Q: How does a binder grip a patch of methionine, leucine, isoleucine and phenylalanine while satisfying the charged and polar groups around it? That is the problem posed by this site on the lactose/cellobiose-specific IIB subunit of an Anaerofustis phosphotransferase system.

The target is: MKIITVCGMGMGTSLILKMTIESVLKKEGLSAEVVHSDLGSAKAQNADLFAISVDMVNAFGESGKNYVAVQSVFDENGVRETVLPVVKKFLEENEK

The starting helical minibinder is: SRMMRRAQRQFRRLVRSMLRSMSPEELRRVRRSWEREGRRGGPRGAARALHLIYPNTSEEDFVDFLAAGYYEAFEEAVDEFFAEADQ

Co-folded model of the target and the binder:
Amino acid sequence: MKIITVCGMGMGTSLILKMTIESVLKKEGLSAEVVHSDLGSAKAQNADLFAISVDMVNAFGESGKNYVAVQSVFDENGVRETVLPVVKKFLEENEK
Amino acid sequence: SRMMRRAQRQFRRLVRSMLRSMSPEELRRVRRSWEREGRRGGPRGAARALHLIYPNTSEEDFVDFLAAGYYEAFEEAVDEFFAEADQ
Repeated sequence: MKIITVCGMGMGTSLILKMTIESVLKKEGLSAEVVHSDLGSAKAQNADLFAISVDMVNAFGESGKNYVAVQSVFDENGVRETVLPVVKKFLEENEK
Repeated sequence: SRMMRRAQRQFRRLVRSMLRSMSPEELRRVRRSWEREGRRGGPRGAARALHLIYPNTSEEDFVDFLAAGYYEAFEEAVDEFFAEADQ
């Protein structure tokens, strides 16, 4: 499973989101390839899931890409609640 | 900025959480890298230690990330963790 993280705030926050997702997945015993990106690069790429900050929904939502929006990249519990169910469903249906 | 301070705090929490989840062997490698190169080497020296914690992100990306304002947050997280572990 490949996940691309995108955040419009700069200051390395797409990487923070990547690290947050990696931490959540490790604690659950799950594995996925997580790659951080800027918006422009992400639109040109393919992934099984795009994890984006909520401020990116208008710019990203018309792309037709499969995404979830997190309310805050700084809230690990919120990221867990938003991202983990989608990852678990994907892995149950597509990978082992 | 207020945003940067929030990002730095989240990064510190992530690093400490990941360190708590690592095996003794993994922690030994992180500590060795940190003490030999990272603690006095700035972002470039610290990127290897951070890569040992997060192997799916390149050292080069971590050099840029740490230089952008996260080096001191990393130093605080690692030093605090190992000081507590030594108690």

A: Every structure and outcome here reflects a computed view of the interface rather than an experiment. Each mutant is built on, and compared with, the best design so far, called the reference.

Q: What does F11K/Y70V do?

A: Predicted binding is sharply reduced. In helix 1, Lys11 trades phenylalanine's contacts with target Ile16 and Met19 for target Phe74. In helix 5, Val70 loses tyrosine's packing and backbone hydrogen bond to target Met11. The binder shifts, perhaps for want of these aromatic anchors.

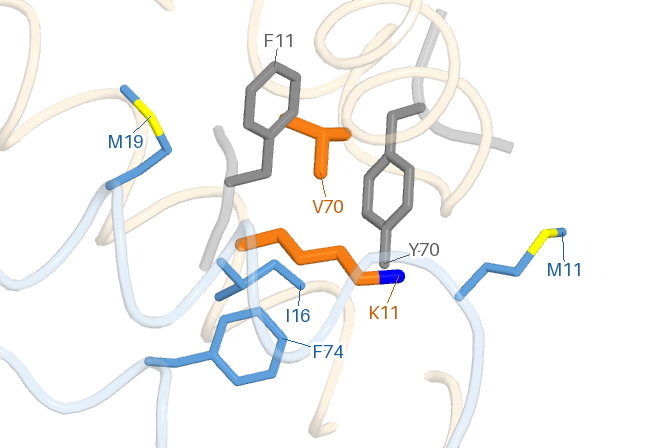
F11K/Y70V near target Met11, Ile16, Met19 and Phe74, with old side chains gray, new ones orange and target residues blue. The close-ups each come from a single predicted structure, whose polar contacts are dashed; the description keeps to bonds found in a majority of the models.

Q: And F11Y/L14H?

A: It underperforms badly in silico, with no reliable placement. The original helix 1 pair covers target Ile16, Met19 and Thr20, a largely nonpolar surface that may resist added polarity.

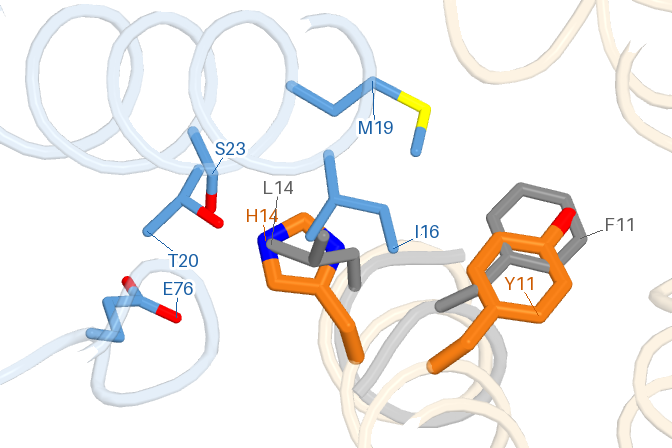
F11Y/L14H near target Ile16, Met19 and Thr20.

Q: What about R6P/R13A/L14Y/F62L?

A: Predicted binding is greatly reduced, and the pose is uncertain. Both arginines that engage target Phe74 are gone, and proline may distort helix 1, but the four effects cannot be separated.

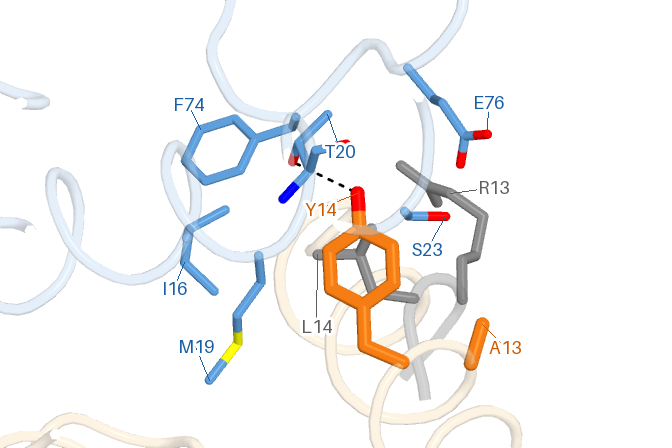
R13A/L14Y near target Met19, Thr20 and Phe74.

Q: How does R6E/Q10H/M18K/S21E fare?

A: It falls far behind in silico, without a dependable pose. Three changes alter charge along helix 1, which originally lies against target Phe74, Ser23 and Lys26, so electrostatics may contribute.

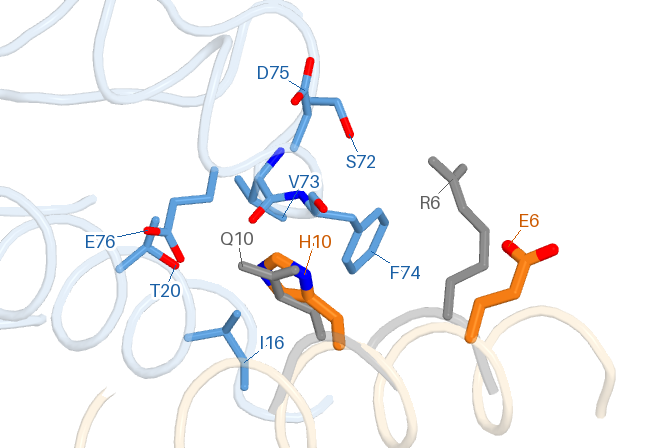
R6E/Q10H laid onto the reference pose near target Thr20 and Phe74.

Q: And L14H/T57E?

A: Predicted binding is much reduced, and no clear arrangement emerges. Binder Leu14 normally covers target Met19, while loop residue Thr57 touches target Leu15 and hydrogen-bonds to target Lys18. Either loss could matter.

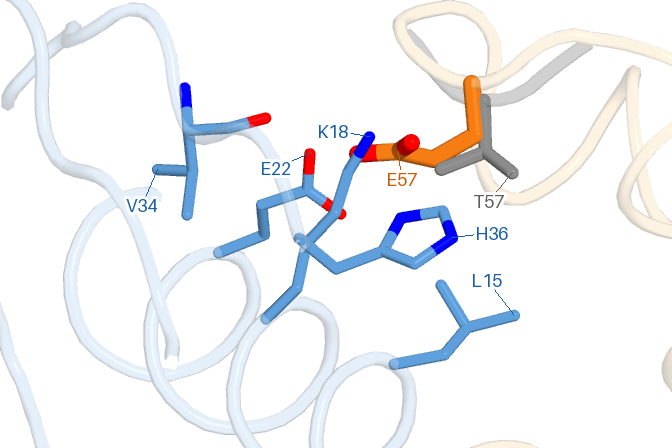
T57E laid onto the reference pose near target Leu15 and Lys18.

Q: What happens with F11Y/E26Y?

A: The mutant underperforms in silico. Tyr11 keeps target Met19 but loses Ile16, suggesting that its hydroxyl fits poorly. Binder position 26, in helix 2, gives up only a glancing contact.

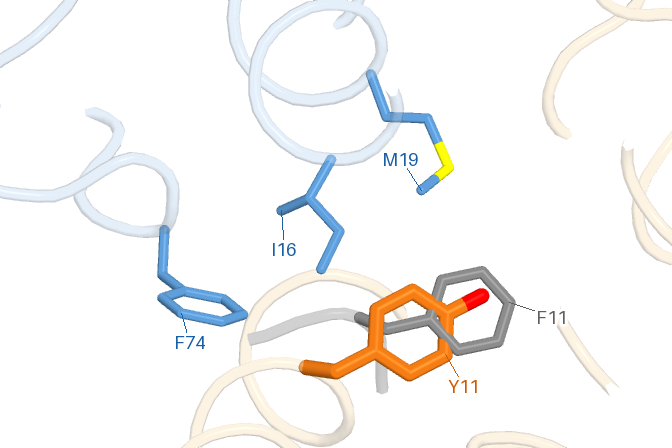
F11Y near target Ile16, Met19 and Phe74.

Q: And D61N/F62E, in helix 4?

A: Predicted binding is reduced. Asn61 settles against target His36, but Glu62 loses the ring's contact with target Leu15, probably a poor neighbor for a charge.

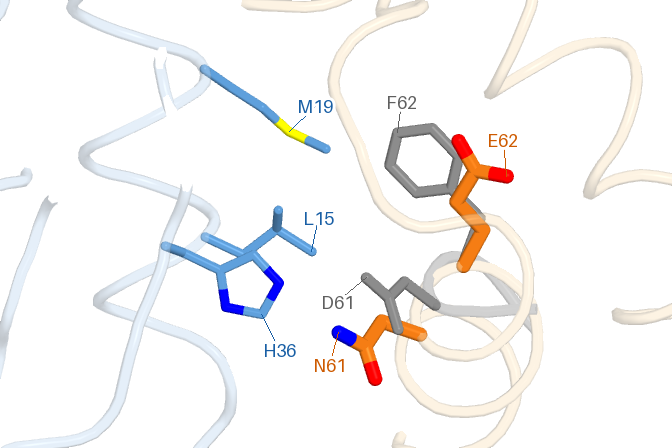
D61N/F62E near target Leu15, Met19 and His36.

Q: What of E26W/D61S?

A: Predicted binding is essentially unchanged, so the reference stays. Trp26 finds no lasting partner, and Ser61 grazes target His36 as aspartate does. Both positions look peripheral.

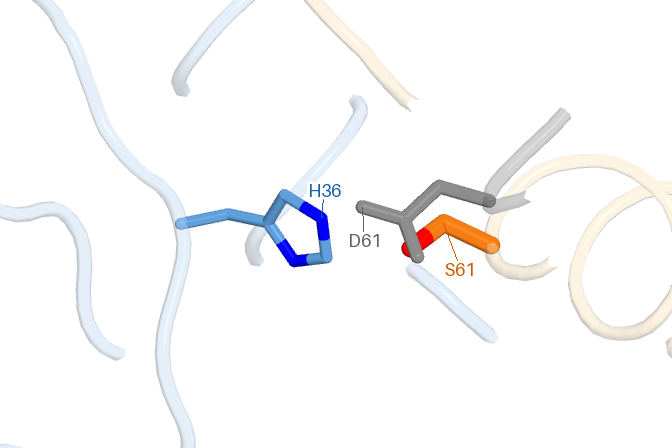
D61S beside target His36.

Q: How about M4R/Q8F, early in helix 1?

A: It outperforms the start in silico and becomes the reference. Arg4 preserves contact with target Met11, presumably through its aliphatic stem, and Phe8 brushes that methionine, which glutamine does not steadily reach. Extra cover there may help, although binder Met3 loses its own contact with it.

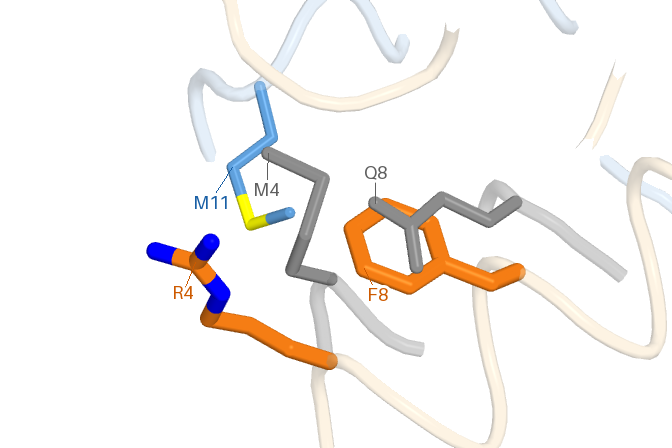
M4R/Q8F beside target Met11.

Q: And A7S/Y54H?

A: Predicted binding is strongly reduced. Ser7 still meets target Phe74, and loop residue His54 keeps target Met19 while adding Lys18 and a hydrogen bond to Glu22. However, binder Arg4 leaves target Met11 and binder Phe11 leaves target Met19, losses that may outweigh the polar gains.

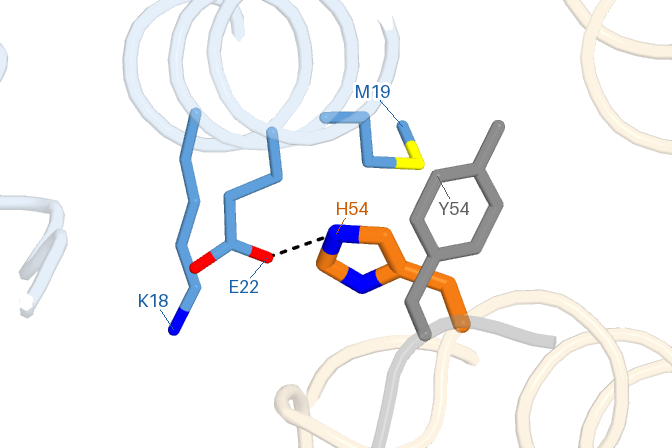
Y54H near target Lys18, Met19 and Glu22.

Q: What does Q10F/F62L give?

A: Predicted binding is about the same, and neither change is kept. Phe10 extends from target Phe74 to Ile16, Asp75 and Glu76, while the smaller Leu62 draws back from target Leu15 and Met19. The effects may cancel, or both may be small.

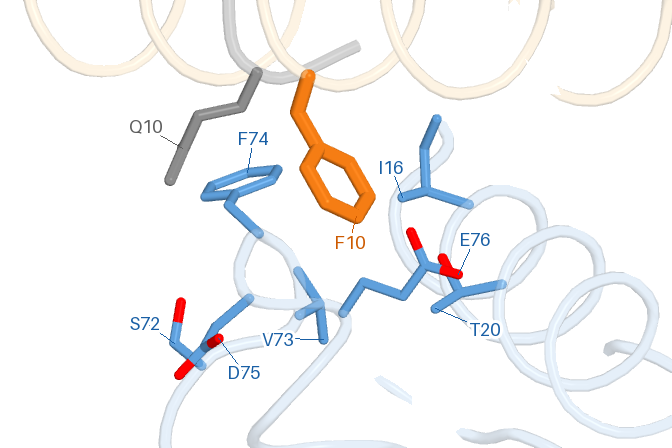
Q10F near target Ile16, Phe74, Asp75 and Glu76.

Q: And Q10H/R29E?

A: Predicted binding is improved, and both changes carry forward. Where Gln10 only rests on target Phe74, His10 also hydrogen-bonds to target Thr20 and the backbone of Val73 and Phe74. A polar ring seems suited to this boundary, although Glu29, off the interface in helix 2, may contribute.

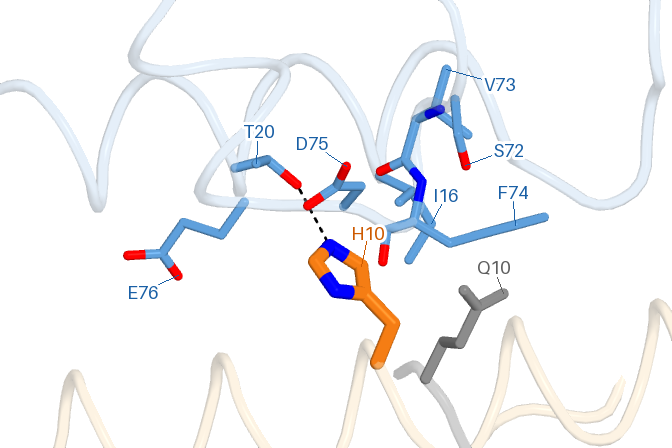
Q10H near target Thr20, Val73 and Phe74.

Q: What about M18G/F62S?

A: It underperforms severely in silico, with no trustworthy pose. The side chains covering target Lys26, Leu15 and Met19 are cut back, and glycine may also loosen helix 1.

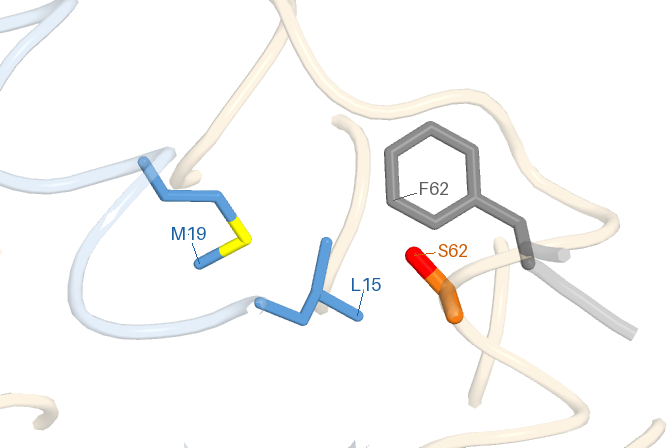
F62S near target Leu15 and Met19.

Q: And H10F/Y70V?

A: Predicted binding drops steeply. Phe10 packs broadly around target Phe74 but cannot make histidine's hydrogen bonds, while Val70 loses target Ile16 and the Met11 backbone. Packing apparently fails to replace these interactions.

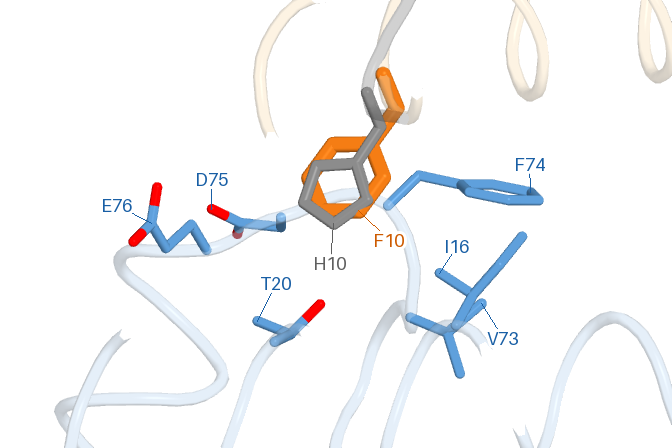
H10F near target Thr20, Val73 and Phe74.

Q: How does A7T/D61E compare?

A: It underperforms in silico. Thr7 retains target Phe74 and Glu61 hydrogen-bonds to target His36, but hydrogen bonds to target Ser72 and Lys26 disappear elsewhere. The branched threonine may nudge helix 1.

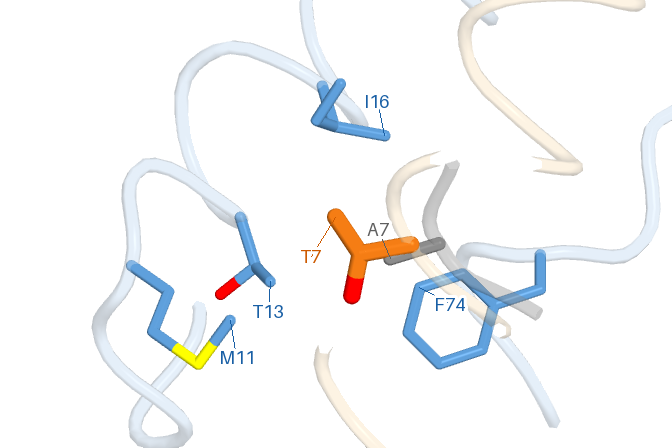
A7T near target Met11, Ile16 and Phe74.

Q: And S17Y/M22E/N56W/Y70V?

A: Predicted binding is heavily reduced, leaving the placement unresolved. Binder Ser17, Asn56 and Tyr70 normally hydrogen-bond to target Lys27, Lys18 and Met11 respectively, so several attachments are at risk together.

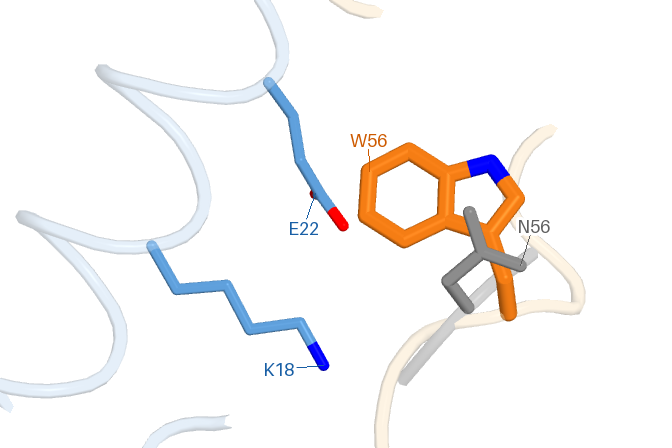
N56W laid onto the reference pose near target Lys18 and Glu22.

Q: What comes of F62L/A67G/A68L/F74L?

A: This mutant outperforms the reference in silico and replaces it. In helix 4, Leu68 reaches target Met11, which alanine does not, while Leu62 only skims target Leu15 and Met19. Binder Gly67 and Leu74 make no steady target contact. The added nonpolar packing is a plausible cause, but no mutant isolates it.

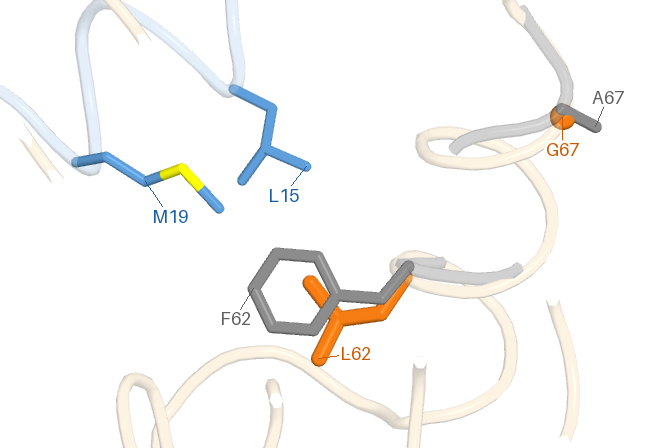
F62L/A67G with target Leu15 and Met19.

Q: And F11Y/Y54N?

A: Predicted binding is reduced. Tyr11 keeps both target Ile16 and Met19 this time, but the shorter Asn54 scarcely reaches that methionine, and binder Thr57 loses its hydrogen bond to target Lys18. Thinner cover on the methionine may be the cost.

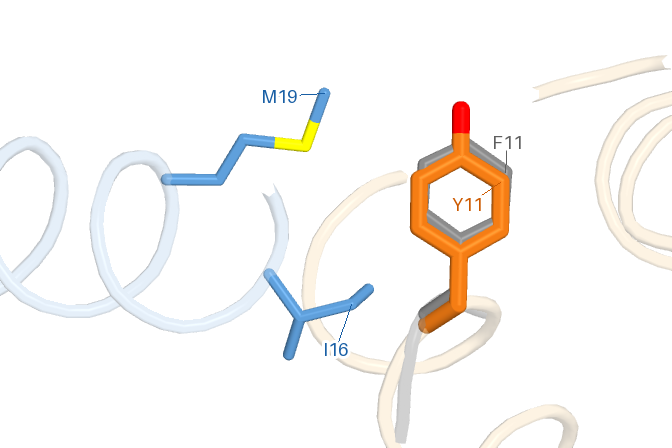
F11Y near target Ile16 and Met19.

Q: What about N56M/F65H?

A: It underperforms in silico. Met56 retains the backbone hydrogen bond to target Lys18, though binder Thr57 loses its own bond there. In helix 4, His65 keeps target Leu15 and Ile16 but leaves Gly12, and its polarity probably suits that surface less well.

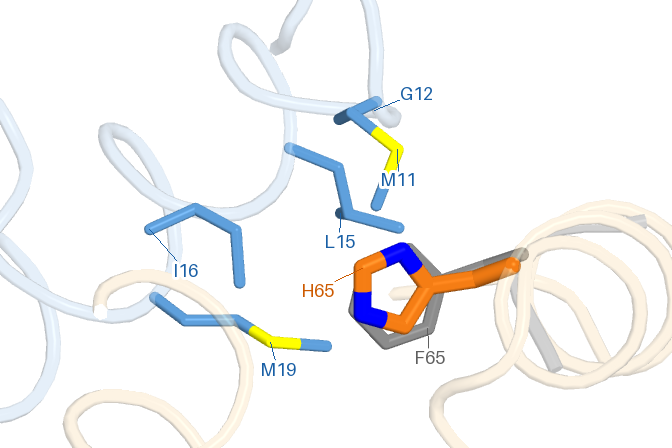
F65H near target Gly12, Leu15 and Ile16.

Q: Which design is best overall?

A: The one carrying M4R/Q8F/Q10H/R29E/F62L/A67G/A68L/F74L, which far outperforms the start in silico and has a confidently predicted interface.

Its sequence is: SRMRRRAFRHFRRLVRSMLRSMSPEELREVRRSWEREGRRGGPRGAARALHLIYPNTSEEDLVDFLGLGYYEALEEAVDEFFAEADQ

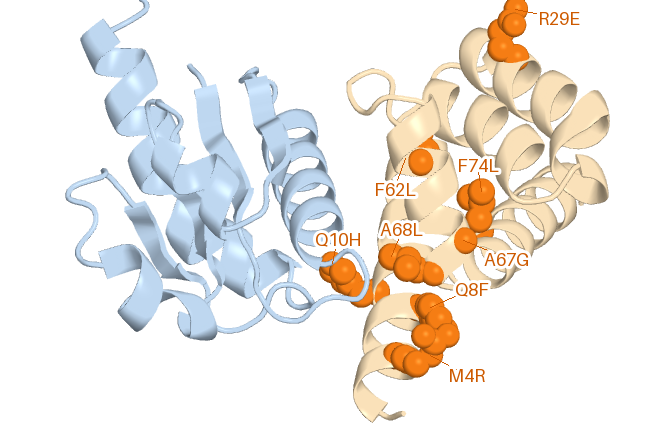
The final complex, with the target pale blue, the binder pale orange and side chains that differ from the start as orange spheres.

Q: So what does this target want from a binder?

A: The predictions favor nonpolar cover over target Leu15, Ile16 and Met19, supplied by binder Phe11, Leu14, Tyr54 and Phe65. They also favor surrounding target Met11 with long or hydrophobic side chains at binder positions 3, 4, 8 and 68, and placing a small Ala7 against target Phe74.

Around that core, they favor hydrogen bonds: binder His10 to target Thr20 and the Val73–Phe74 backbone, binder Arg6 to target Ser72, binder Tyr70 to the target Met11 backbone, and binder positions 56 and 57 to target Lys18.

They disfavor mutants that add polarity at binder positions 7, 11, 14 or 65, or shrink Tyr54 or Tyr70. Binder position 62 can accept leucine, whereas mutants with glutamate or serine there fall behind. Since every mutant combines changes, each of these preferences remains an inference.